Antibody heavy- and light-chain substitutions against a RelE/ParE family toxin

The target is a type II toxin-antitoxin system RelE/ParE family toxin from Lachnospiraceae.

Target sequence: MLNVDFYHKSNGECSVREYLDSLTPKLRTKMLRSIMLLEEFGTGLRMPYSGAIGDGIFELRSIVGNDITRVLYFFVEGNTAILTNGFTKKTQKTPAGKIKKANLYRTDYYMKNNSKE

Starting antibody Fv, heavy and light variable domains, numbered sequentially along each chain: VH: EVKLQESGAELVKPGASVKLSCKASGYTFTSYYIDWVKQRPGQGLEWIGNIDTEDGEINYNEKFKNKATLTVDTSSSTAYMQLSSLTSDDSAVYYCARRPTPESEDFTPAMDFWGQGTSVTVSS VL: DIVMTQSQKFMSTSVGDRVSITCKASQNGSIRVSWYQQKPGKSPKPLIYWVYFRATGVPDRFTGSRSGTDFTLTISNVQSEDLADYFCEQLRGLRGTFGAGTKLELK

The structures, and the verdicts on whether a change raised, lowered or preserved binding, were all computed; none was measured.

The first mutant carried heavy Pro102Glu + light Ile31Leu + light Ala55Leu. In the template, the starting antibody, heavy Pro102 made a backbone hydrogen bond to target Arg33. Light Ile31 packed against target Ile35 and Glu39 and made a backbone hydrogen bond to Glu39, while light Ala55 had no lasting contact. Together the three substitutions were predicted to be tolerated, with affinity about level, and the template was kept unchanged. Heavy Glu102 retained the backbone bond to Arg33. Light Leu31 retained its own to Glu39 but now packed on target Val4 and Asp5, and light Leu55 still touched nothing steadily. Elsewhere, light Trp50 gained packing on Ile35, and light Gly68 lost a backbone hydrogen bond to Asp5. The likely reason for so small an effect is that leucine is as greasy as isoleucine and of the same size.

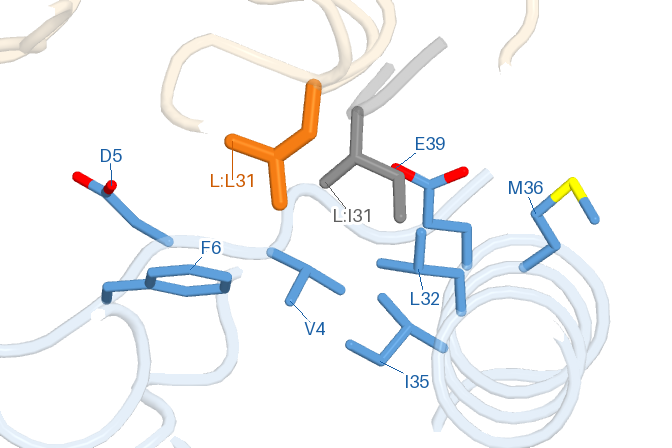
Close-up of light Ile31Leu, with the old side chain gray, the new one orange and target residues Val4, Asp5, Phe6, Leu32, Ile35, Met36 and Glu39 blue. Here and below, any dashes link polar atoms that lie close in one sampled model; a bond that most other predictions lack is treated as absent in the text.

The next mutant combined heavy Phe107Asn + light Trp50Tyr. Heavy Phe107 made only light contact with target Thr29, Arg33 and Met36, and light Trp50 packed on target Leu32. Predicted affinity was lower, so neither substitution was carried forward. The model did not settle on a reliable arrangement for this mutant, which leaves no new contacts to compare. Both changes gave up aromatic surface, asparagine all of it and tyrosine some, and that may have weakened the hold on a partly greasy patch. The two effects cannot be separated.

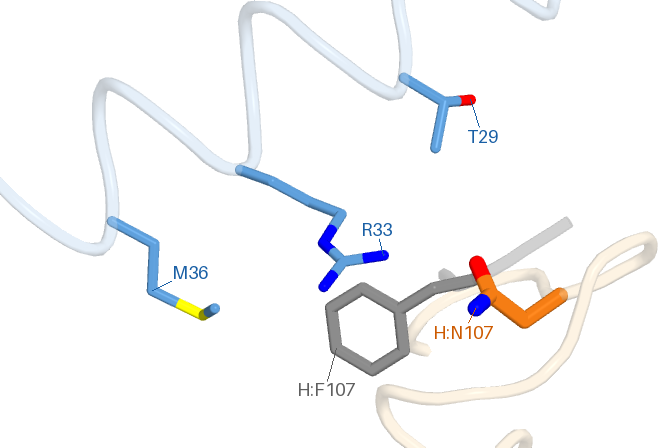
Close-up of heavy Phe107Asn, the variant laid onto the earlier design's pose, with target residues Thr29, Arg33 and Met36.

Heavy Glu105Ile + light Ile31Val + light Tyr52Val came next. Heavy Glu105 formed a salt bridge with target Lys26. Light Ile31 had the contacts with Ile35 and Glu39 already described, and light Tyr52 packed on target Phe6 and Arg17. This mutant was predicted to be damaging, and the template stood. Its binding pose was too uncertain to read contacts from. One plausible cost is charge, since isoleucine cannot pair with Lys26, but any of the three substitutions could have contributed.

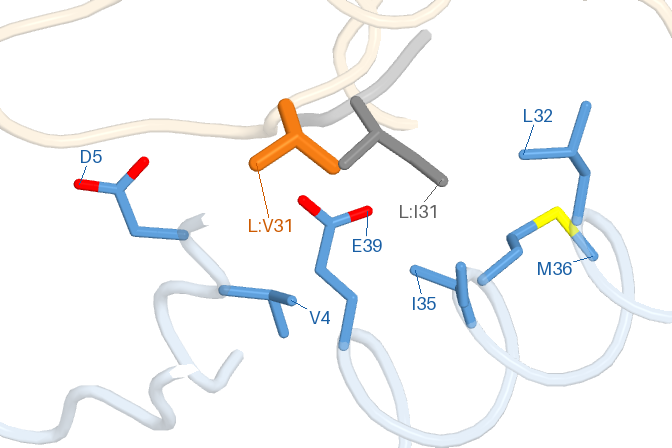
Close-up of light Ile31Val, with target residues Val4, Asp5, Leu32, Ile35, Met36 and Glu39.

Then came light Tyr52Asn + light Arg92Thr, two changes in the light chain. Tyr52 was the residue packed on target Phe6 and Arg17; Arg92 packed on target Met1. The pair was predicted to lower affinity, and the template was retained. Again no dependable pose emerged. Asparagine and threonine are both smaller than the residues they replaced, so lost contact area is a reasonable inference, though not one the model could show directly.

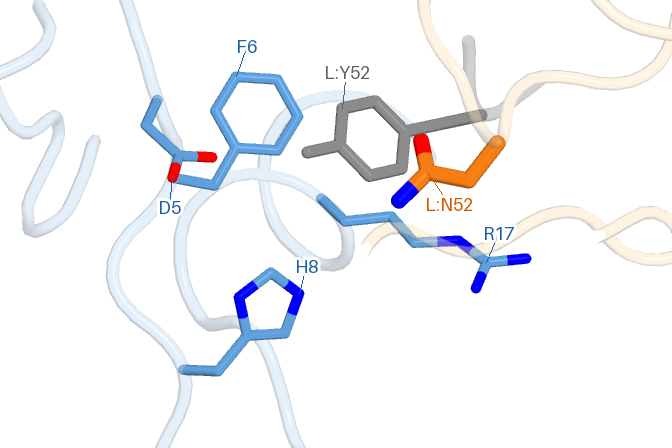
Close-up of light Tyr52Asn, with target residues Asp5, Phe6, His8 and Arg17.

The following mutant joined heavy Phe107Glu + light Arg32Asp. Heavy Phe107 lightly touched Thr29, Arg33 and Met36 of the target, and light Arg32 packed on target Met36. Predicted affinity fell, and the substitutions were dropped. The modelled interface was not defined well enough to list replacements for the old contacts. Both new side chains are negatively charged, and a charge is probably a poor partner for Met36, which both original residues touched.

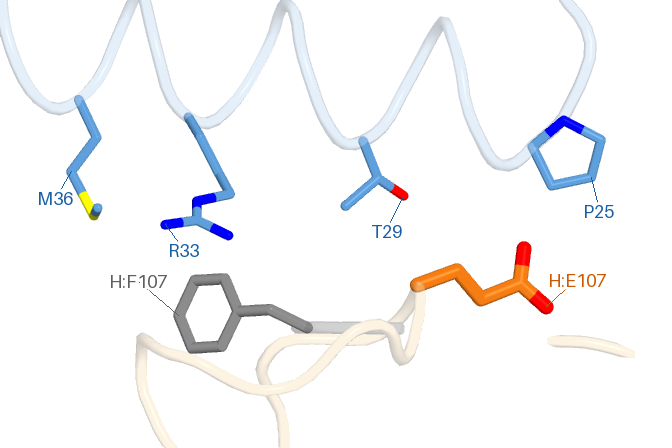
Close-up of heavy Phe107Glu, the variant laid onto the earlier design's pose, with target residues Pro25, Thr29, Arg33 and Met36.

Heavy Phe107 was replaced again in heavy Phe107His + light Ser30Asn. The phenylalanine had the same light contacts as before, and light Ser30 made a hydrogen bond to target Glu39. This mutant too was predicted to be damaging, leaving the template as it was. No trustworthy set of new contacts was available. Histidine keeps a ring but is more polar than phenylalanine, which may matter beside Met36. The serine change was made at the same time, so the blame stays shared.

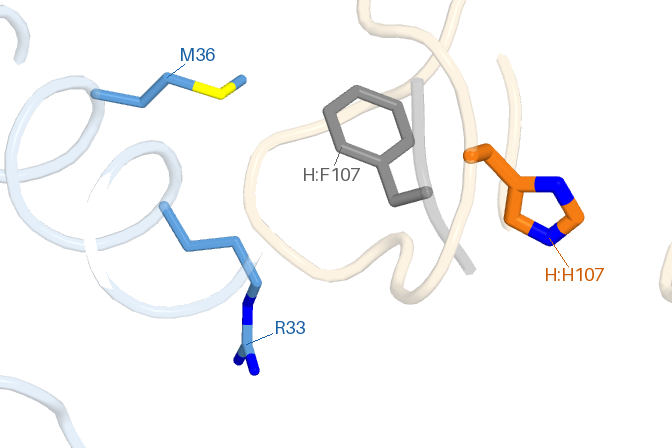
Close-up of heavy Phe107His, with target residues Arg33 and Met36.

Heavy Glu105Asp + light Arg32Leu paired a charge-preserving change with a charge-removing one. Heavy Glu105 held the salt bridge to target Lys26, and light Arg32 packed on target Met36. The mutant had lower predicted affinity and was not adopted. Its pose was unresolved. Aspartate has the same charge as glutamate but is shorter, so it may not have reached Lys26 as well; the leucine may equally have been responsible.

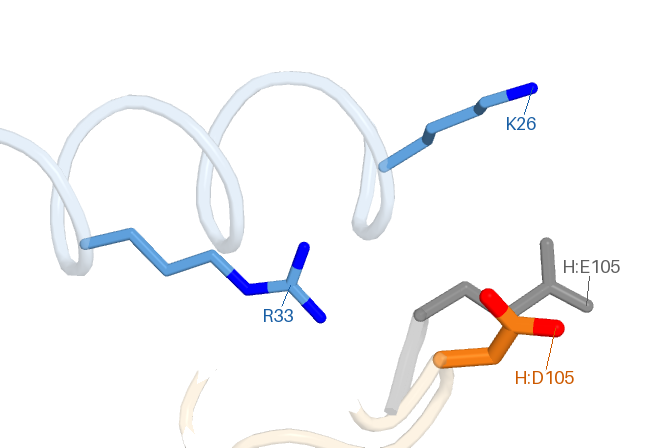
Close-up of heavy Glu105Asp, with target residues Lys26 and Arg33.

Light Arg32Leu appeared again, this time in heavy Ser104Phe + light Arg32Leu. Heavy Ser104 only grazed target Arg33, and light Arg32 packed on Met36 as before. The combination was predicted to be damaging, and the template did not change. The model again offered no firm contacts. Leucine at light 32 had now lost ground with two different partners. That casts suspicion on the loss of arginine's positive charge, but does not prove it, because neither mutant tested the change alone.

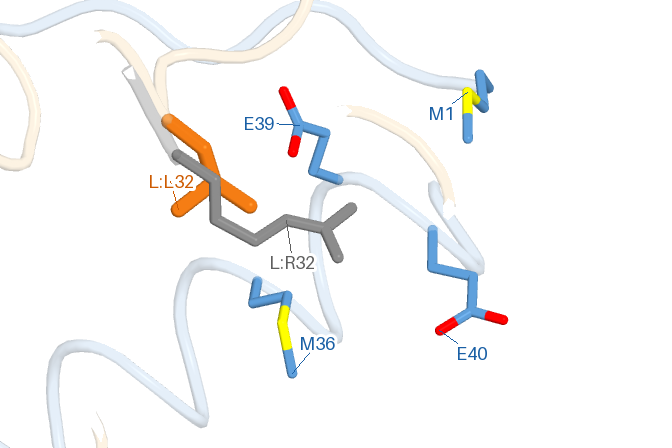
Close-up of light Arg32Leu, with target residues Met1, Met36, Glu39 and Glu40.

The next mutant was light Asn28Gln + light Phe53Leu. Asn28 lightly touched target Met1 and Asn3. Phe53 packed across target Arg17, Leu20, Asp21, Arg28 and Leu32. The pair was predicted to be strongly advantageous, and both substitutions entered the template. Gln28 now packed on Asn3, while Leu53 kept only Arg17 and Leu20. Other residues gained: heavy Glu105 made a backbone hydrogen bond to Thr29, light Trp50 packed on Ile35, and light Tyr52 formed a hydrogen bond to Asp5. In exchange, heavy Pro102 lost its backbone bond to Arg33, and light Ile31 lost its packing on Ile35 and Glu39. Leucine is smaller than phenylalanine, so it may have let neighboring residues settle closer, but the contacts do not divide the credit between the two changes.

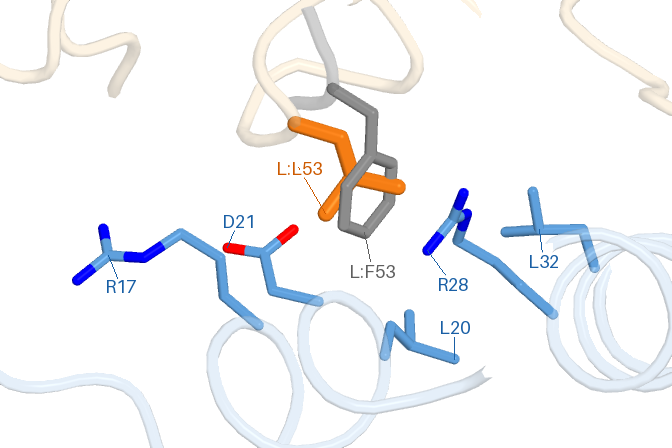
Close-up of light Phe53Leu, with target residues Arg17, Leu20, Asp21, Arg28 and Leu32.

On this new template, the substitutions were heavy Thr101Ser + light Gly29Ile. Heavy Thr101 had no steady contact with the target, and light Gly29 barely reached target Asn3. Predicted affinity was higher, and both changes were kept. Neither new residue made a steady contact of its own. The visible gains were at light Ser30, which now packed on Asn3 and made a side-chain hydrogen bond to the backbone of Val4. Against that, light Gln28 lost its packing on Asn3, light Ile31 its backbone bond to Glu39, and light Arg66 a hydrogen bond to Asn3. Isoleucine puts a side chain where glycine had none, which may have shifted the loop around Ser30, but the contacts do not fully explain the improvement.

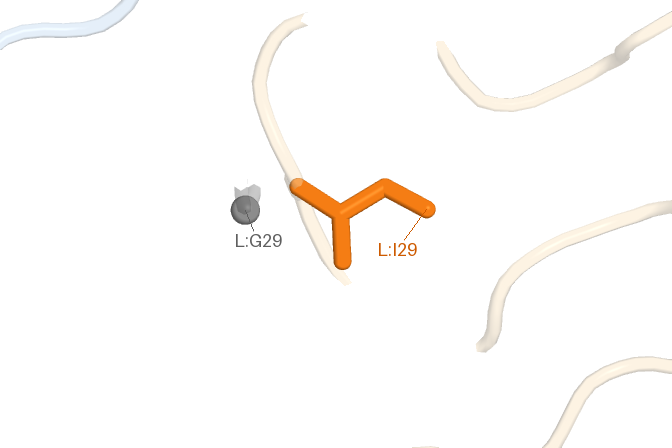
Close-up of light Gly29Ile, where no target residue is close enough to be drawn.

Heavy Asp106Asn + light Gln28Asn + light Leu94Asn followed, the second of these restoring the original residue at light 28. Heavy Asp106 lightly touched target Pro25 and Thr29, light Gln28 lightly touched Asn3, and light Leu94 had no steady contact. The trio was predicted to be advantageous and became part of the template. Heavy Asn106 now packed on Pro25. Light Asn28 still only brushed Asn3, and light Asn94 remained without a steady contact. Asparagine is close to aspartate in size but uncharged, which may suit a place against proline better. That is the one contact gain on view, and it does not rule out help from the other two changes.

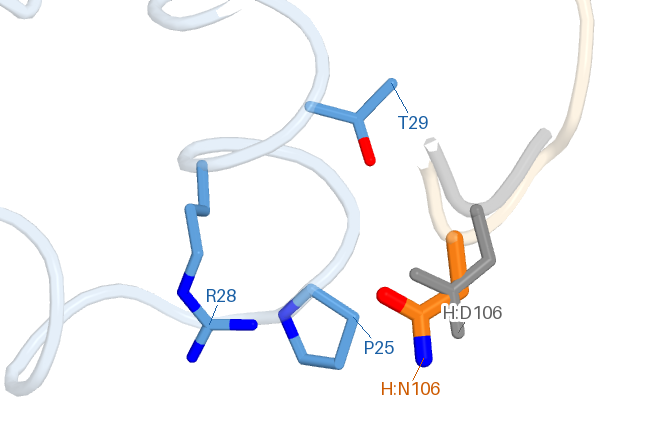
Close-up of heavy Asp106Asn, with target residues Pro25, Arg28 and Thr29.

Three light-chain contact residues changed together in light Ser30Leu + light Ile31Val + light Leu53Met. By this stage Ser30 packed on target Asn3 and made side-chain hydrogen bonds to the backbone of Val4 and to Glu39. Ile31 packed on target Val4, Asp5 and Phe6, and Leu53 on Arg17 and Leu20. The mutant was predicted to be severely damaging, and all three substitutions were discarded. No believable pose was found. Leucine's side chain cannot form the hydrogen bonds that serine made, which is a likely part of the loss, though the other two changes may have added to it.

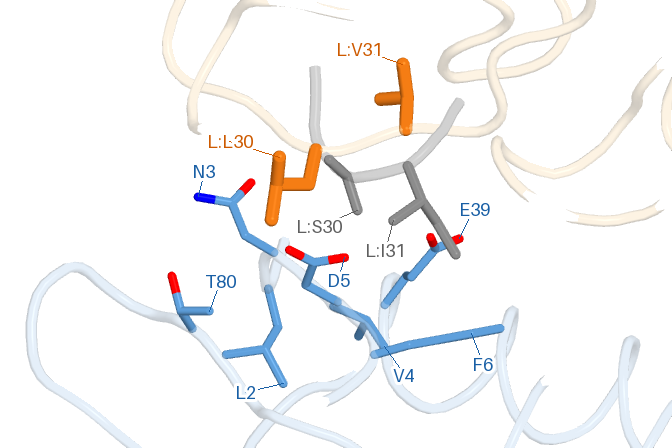
Close-up of light Ser30Leu and light Ile31Val, with target residues Leu2, Asn3, Val4, Asp5, Phe6, Glu39 and Thr80.

Two arginines were replaced in light Arg54Glu + light Arg92Trp. Arg54 made a salt bridge with target Asp21, although it also sat near the like-charged Arg17. Arg92 packed on Met1, made side-chain hydrogen bonds to the backbone of Leu2 and to Asn3, and formed a salt bridge with Glu39. Predicted affinity was lower, and the template was left alone. Glu54 had no steady contact, and Trp92 kept only the packing on Met1. Light Arg66 gained a hydrogen bond to Asn3, but Ser30 lost its packing on Asn3 and Ile31 its packing on Asp5. The probable reason is charge: both changes removed a positive side chain that had been paired with an acidic target residue.

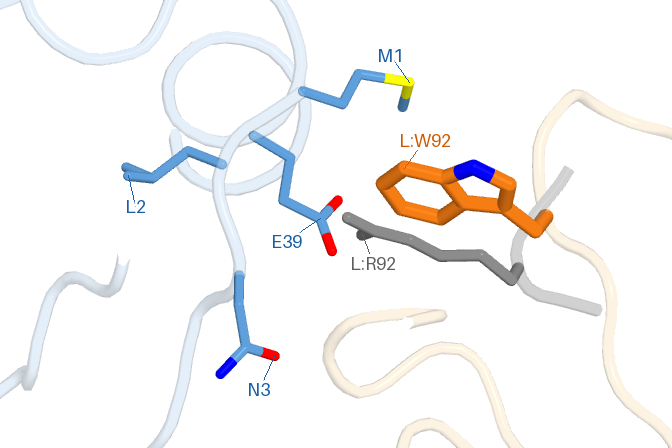
Close-up of light Arg92Trp, with target residues Met1, Leu2, Asn3 and Glu39.

Heavy Asn106Gln + light Tyr52Lys was next. Heavy Asn106 packed on target Pro25. Light Tyr52 made a hydrogen bond to Asp5 and packed on Phe6, His8 and Arg17. The mutant was predicted to be far weaker, and neither change was kept. Heavy Gln106 made only slight contact with Pro25 and Thr29. Light Lys52 packed on Phe6, Cys14 and Arg17, without the bond to Asp5. Light Ile31 also lost its packing on Asp5, and light Arg92 its salt bridge with Glu39. Lysine brings a positive charge next to Arg17 and has no aromatic ring, a likely though not isolated cause.

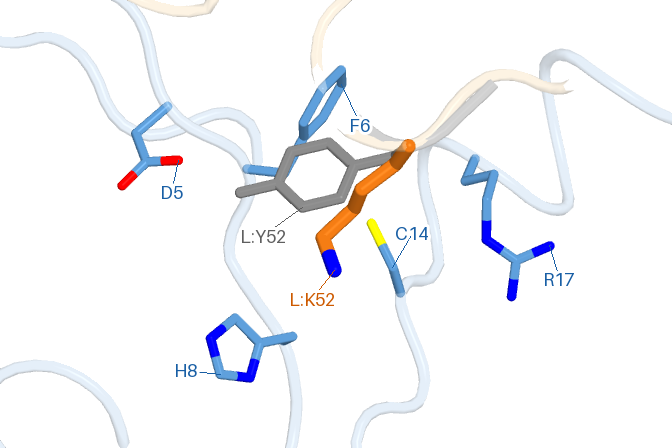
Close-up of light Tyr52Lys, with target residues Asp5, Phe6, His8, Cys14 and Arg17.

Another mutant held heavy Ser104Asn + light Tyr52Thr + light Leu53Phe, the third of these bringing back the starting residue. Heavy Ser104 barely met target Thr29; light Tyr52 and Leu53 had the contacts just described for the template. Together the changes were predicted to be severely damaging, and the template held. Heavy Asn104 gained a backbone hydrogen bond to Arg33, and light Phe53 packed on Phe6, Arg17 and Leu20. Light Thr52, however, touched only Arg17, by packing and a hydrogen bond, and light Arg92 lost both its packing on Met1 and its salt bridge with Glu39. Threonine is probably too small to replace tyrosine's broad contact, and the gains nearby did not make up for it.

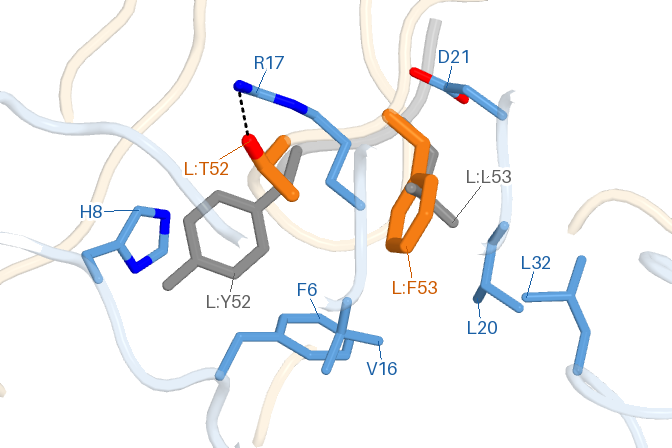
Close-up of light Leu53Phe and light Tyr52Thr, with target residues Phe6, His8, Val16, Arg17, Leu20, Asp21 and Leu32.

The overall best was therefore the template formed by heavy Asp106Asn + light Gln28Asn + light Leu94Asn. Relative to the starting antibody it carried heavy Thr101Ser and Asp106Asn, and light Gly29Ile, Phe53Leu and Leu94Asn. Its predicted affinity was far higher than that of the start, and its modelled interface was well defined.

Final antibody Fv, heavy and light variable domains: VH: EVKLQESGAELVKPGASVKLSCKASGYTFTSYYIDWVKQRPGQGLEWIGNIDTEDGEINYNEKFKNKATLTVDTSSSTAYMQLSSLTSDDSAVYYCARRPSPESENFTPAMDFWGQGTSVTVSS VL: DIVMTQSQKFMSTSVGDRVSITCKASQNISIRVSWYQQKPGKSPKPLIYWVYLRATGVPDRFTGSRSGTDFTLTISNVQSEDLADYFCEQLRGNRGTFGAGTKLELK

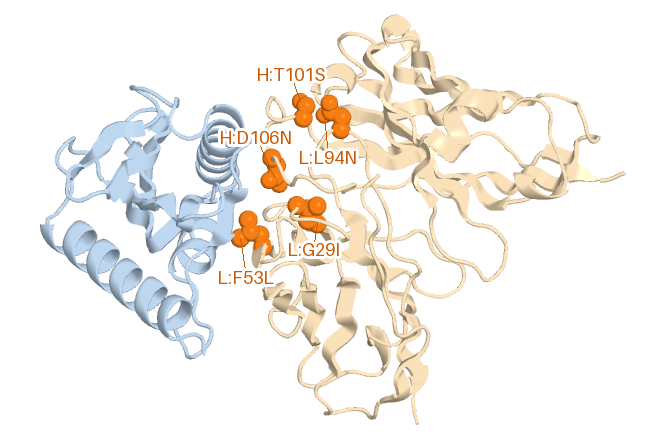
The whole final complex, with the target pale blue, the binder pale orange and the side chains that differ from the start shown as orange spheres.

What do the predictions favor against this target? At light 52 they favor tyrosine, which combines a ring over Phe6, His8 and Arg17 with a hydrogen bond to Asp5. Valine, asparagine, lysine and threonine all appeared there in weaker mutants, though never alone. At light 53 they favor leucine on Arg17 and Leu20; mutants with phenylalanine or methionine there did worse on the later template. Light 31 suits a greasy side chain: isoleucine was kept, leucine was tolerated in company, and both mutants with valine lost.

The acidic target residues call for positive charge. Light Arg32 and Arg92 both formed salt bridges with Glu39 in the final model, Arg54 paired with Asp21, and Arg66, which was never varied, paired with Asp5. Every mutant that replaced Arg32, Arg54 or Arg92 was predicted to be weaker. Light Ser30 is best left small and able to hydrogen bond, since mutants with asparagine or leucine there lost.

On the heavy chain, the predictions favor phenylalanine at 107, against Thr29, Leu32 and Met36, over asparagine, glutamate or histidine. They favor glutamate at 105 over isoleucine or aspartate, and asparagine at 106, where it packs on Pro25, over the longer glutamine. Heavy 102 and light 55 look more forgiving, on the evidence of a single combined mutant. The things to avoid are acidic or greasy replacements for the light-chain arginines, small or positively charged ones for light Tyr52, and polar ones for heavy Phe107. Because every mutant changed at least two residues, each of these lessons is a well-supported suspicion rather than an isolated effect.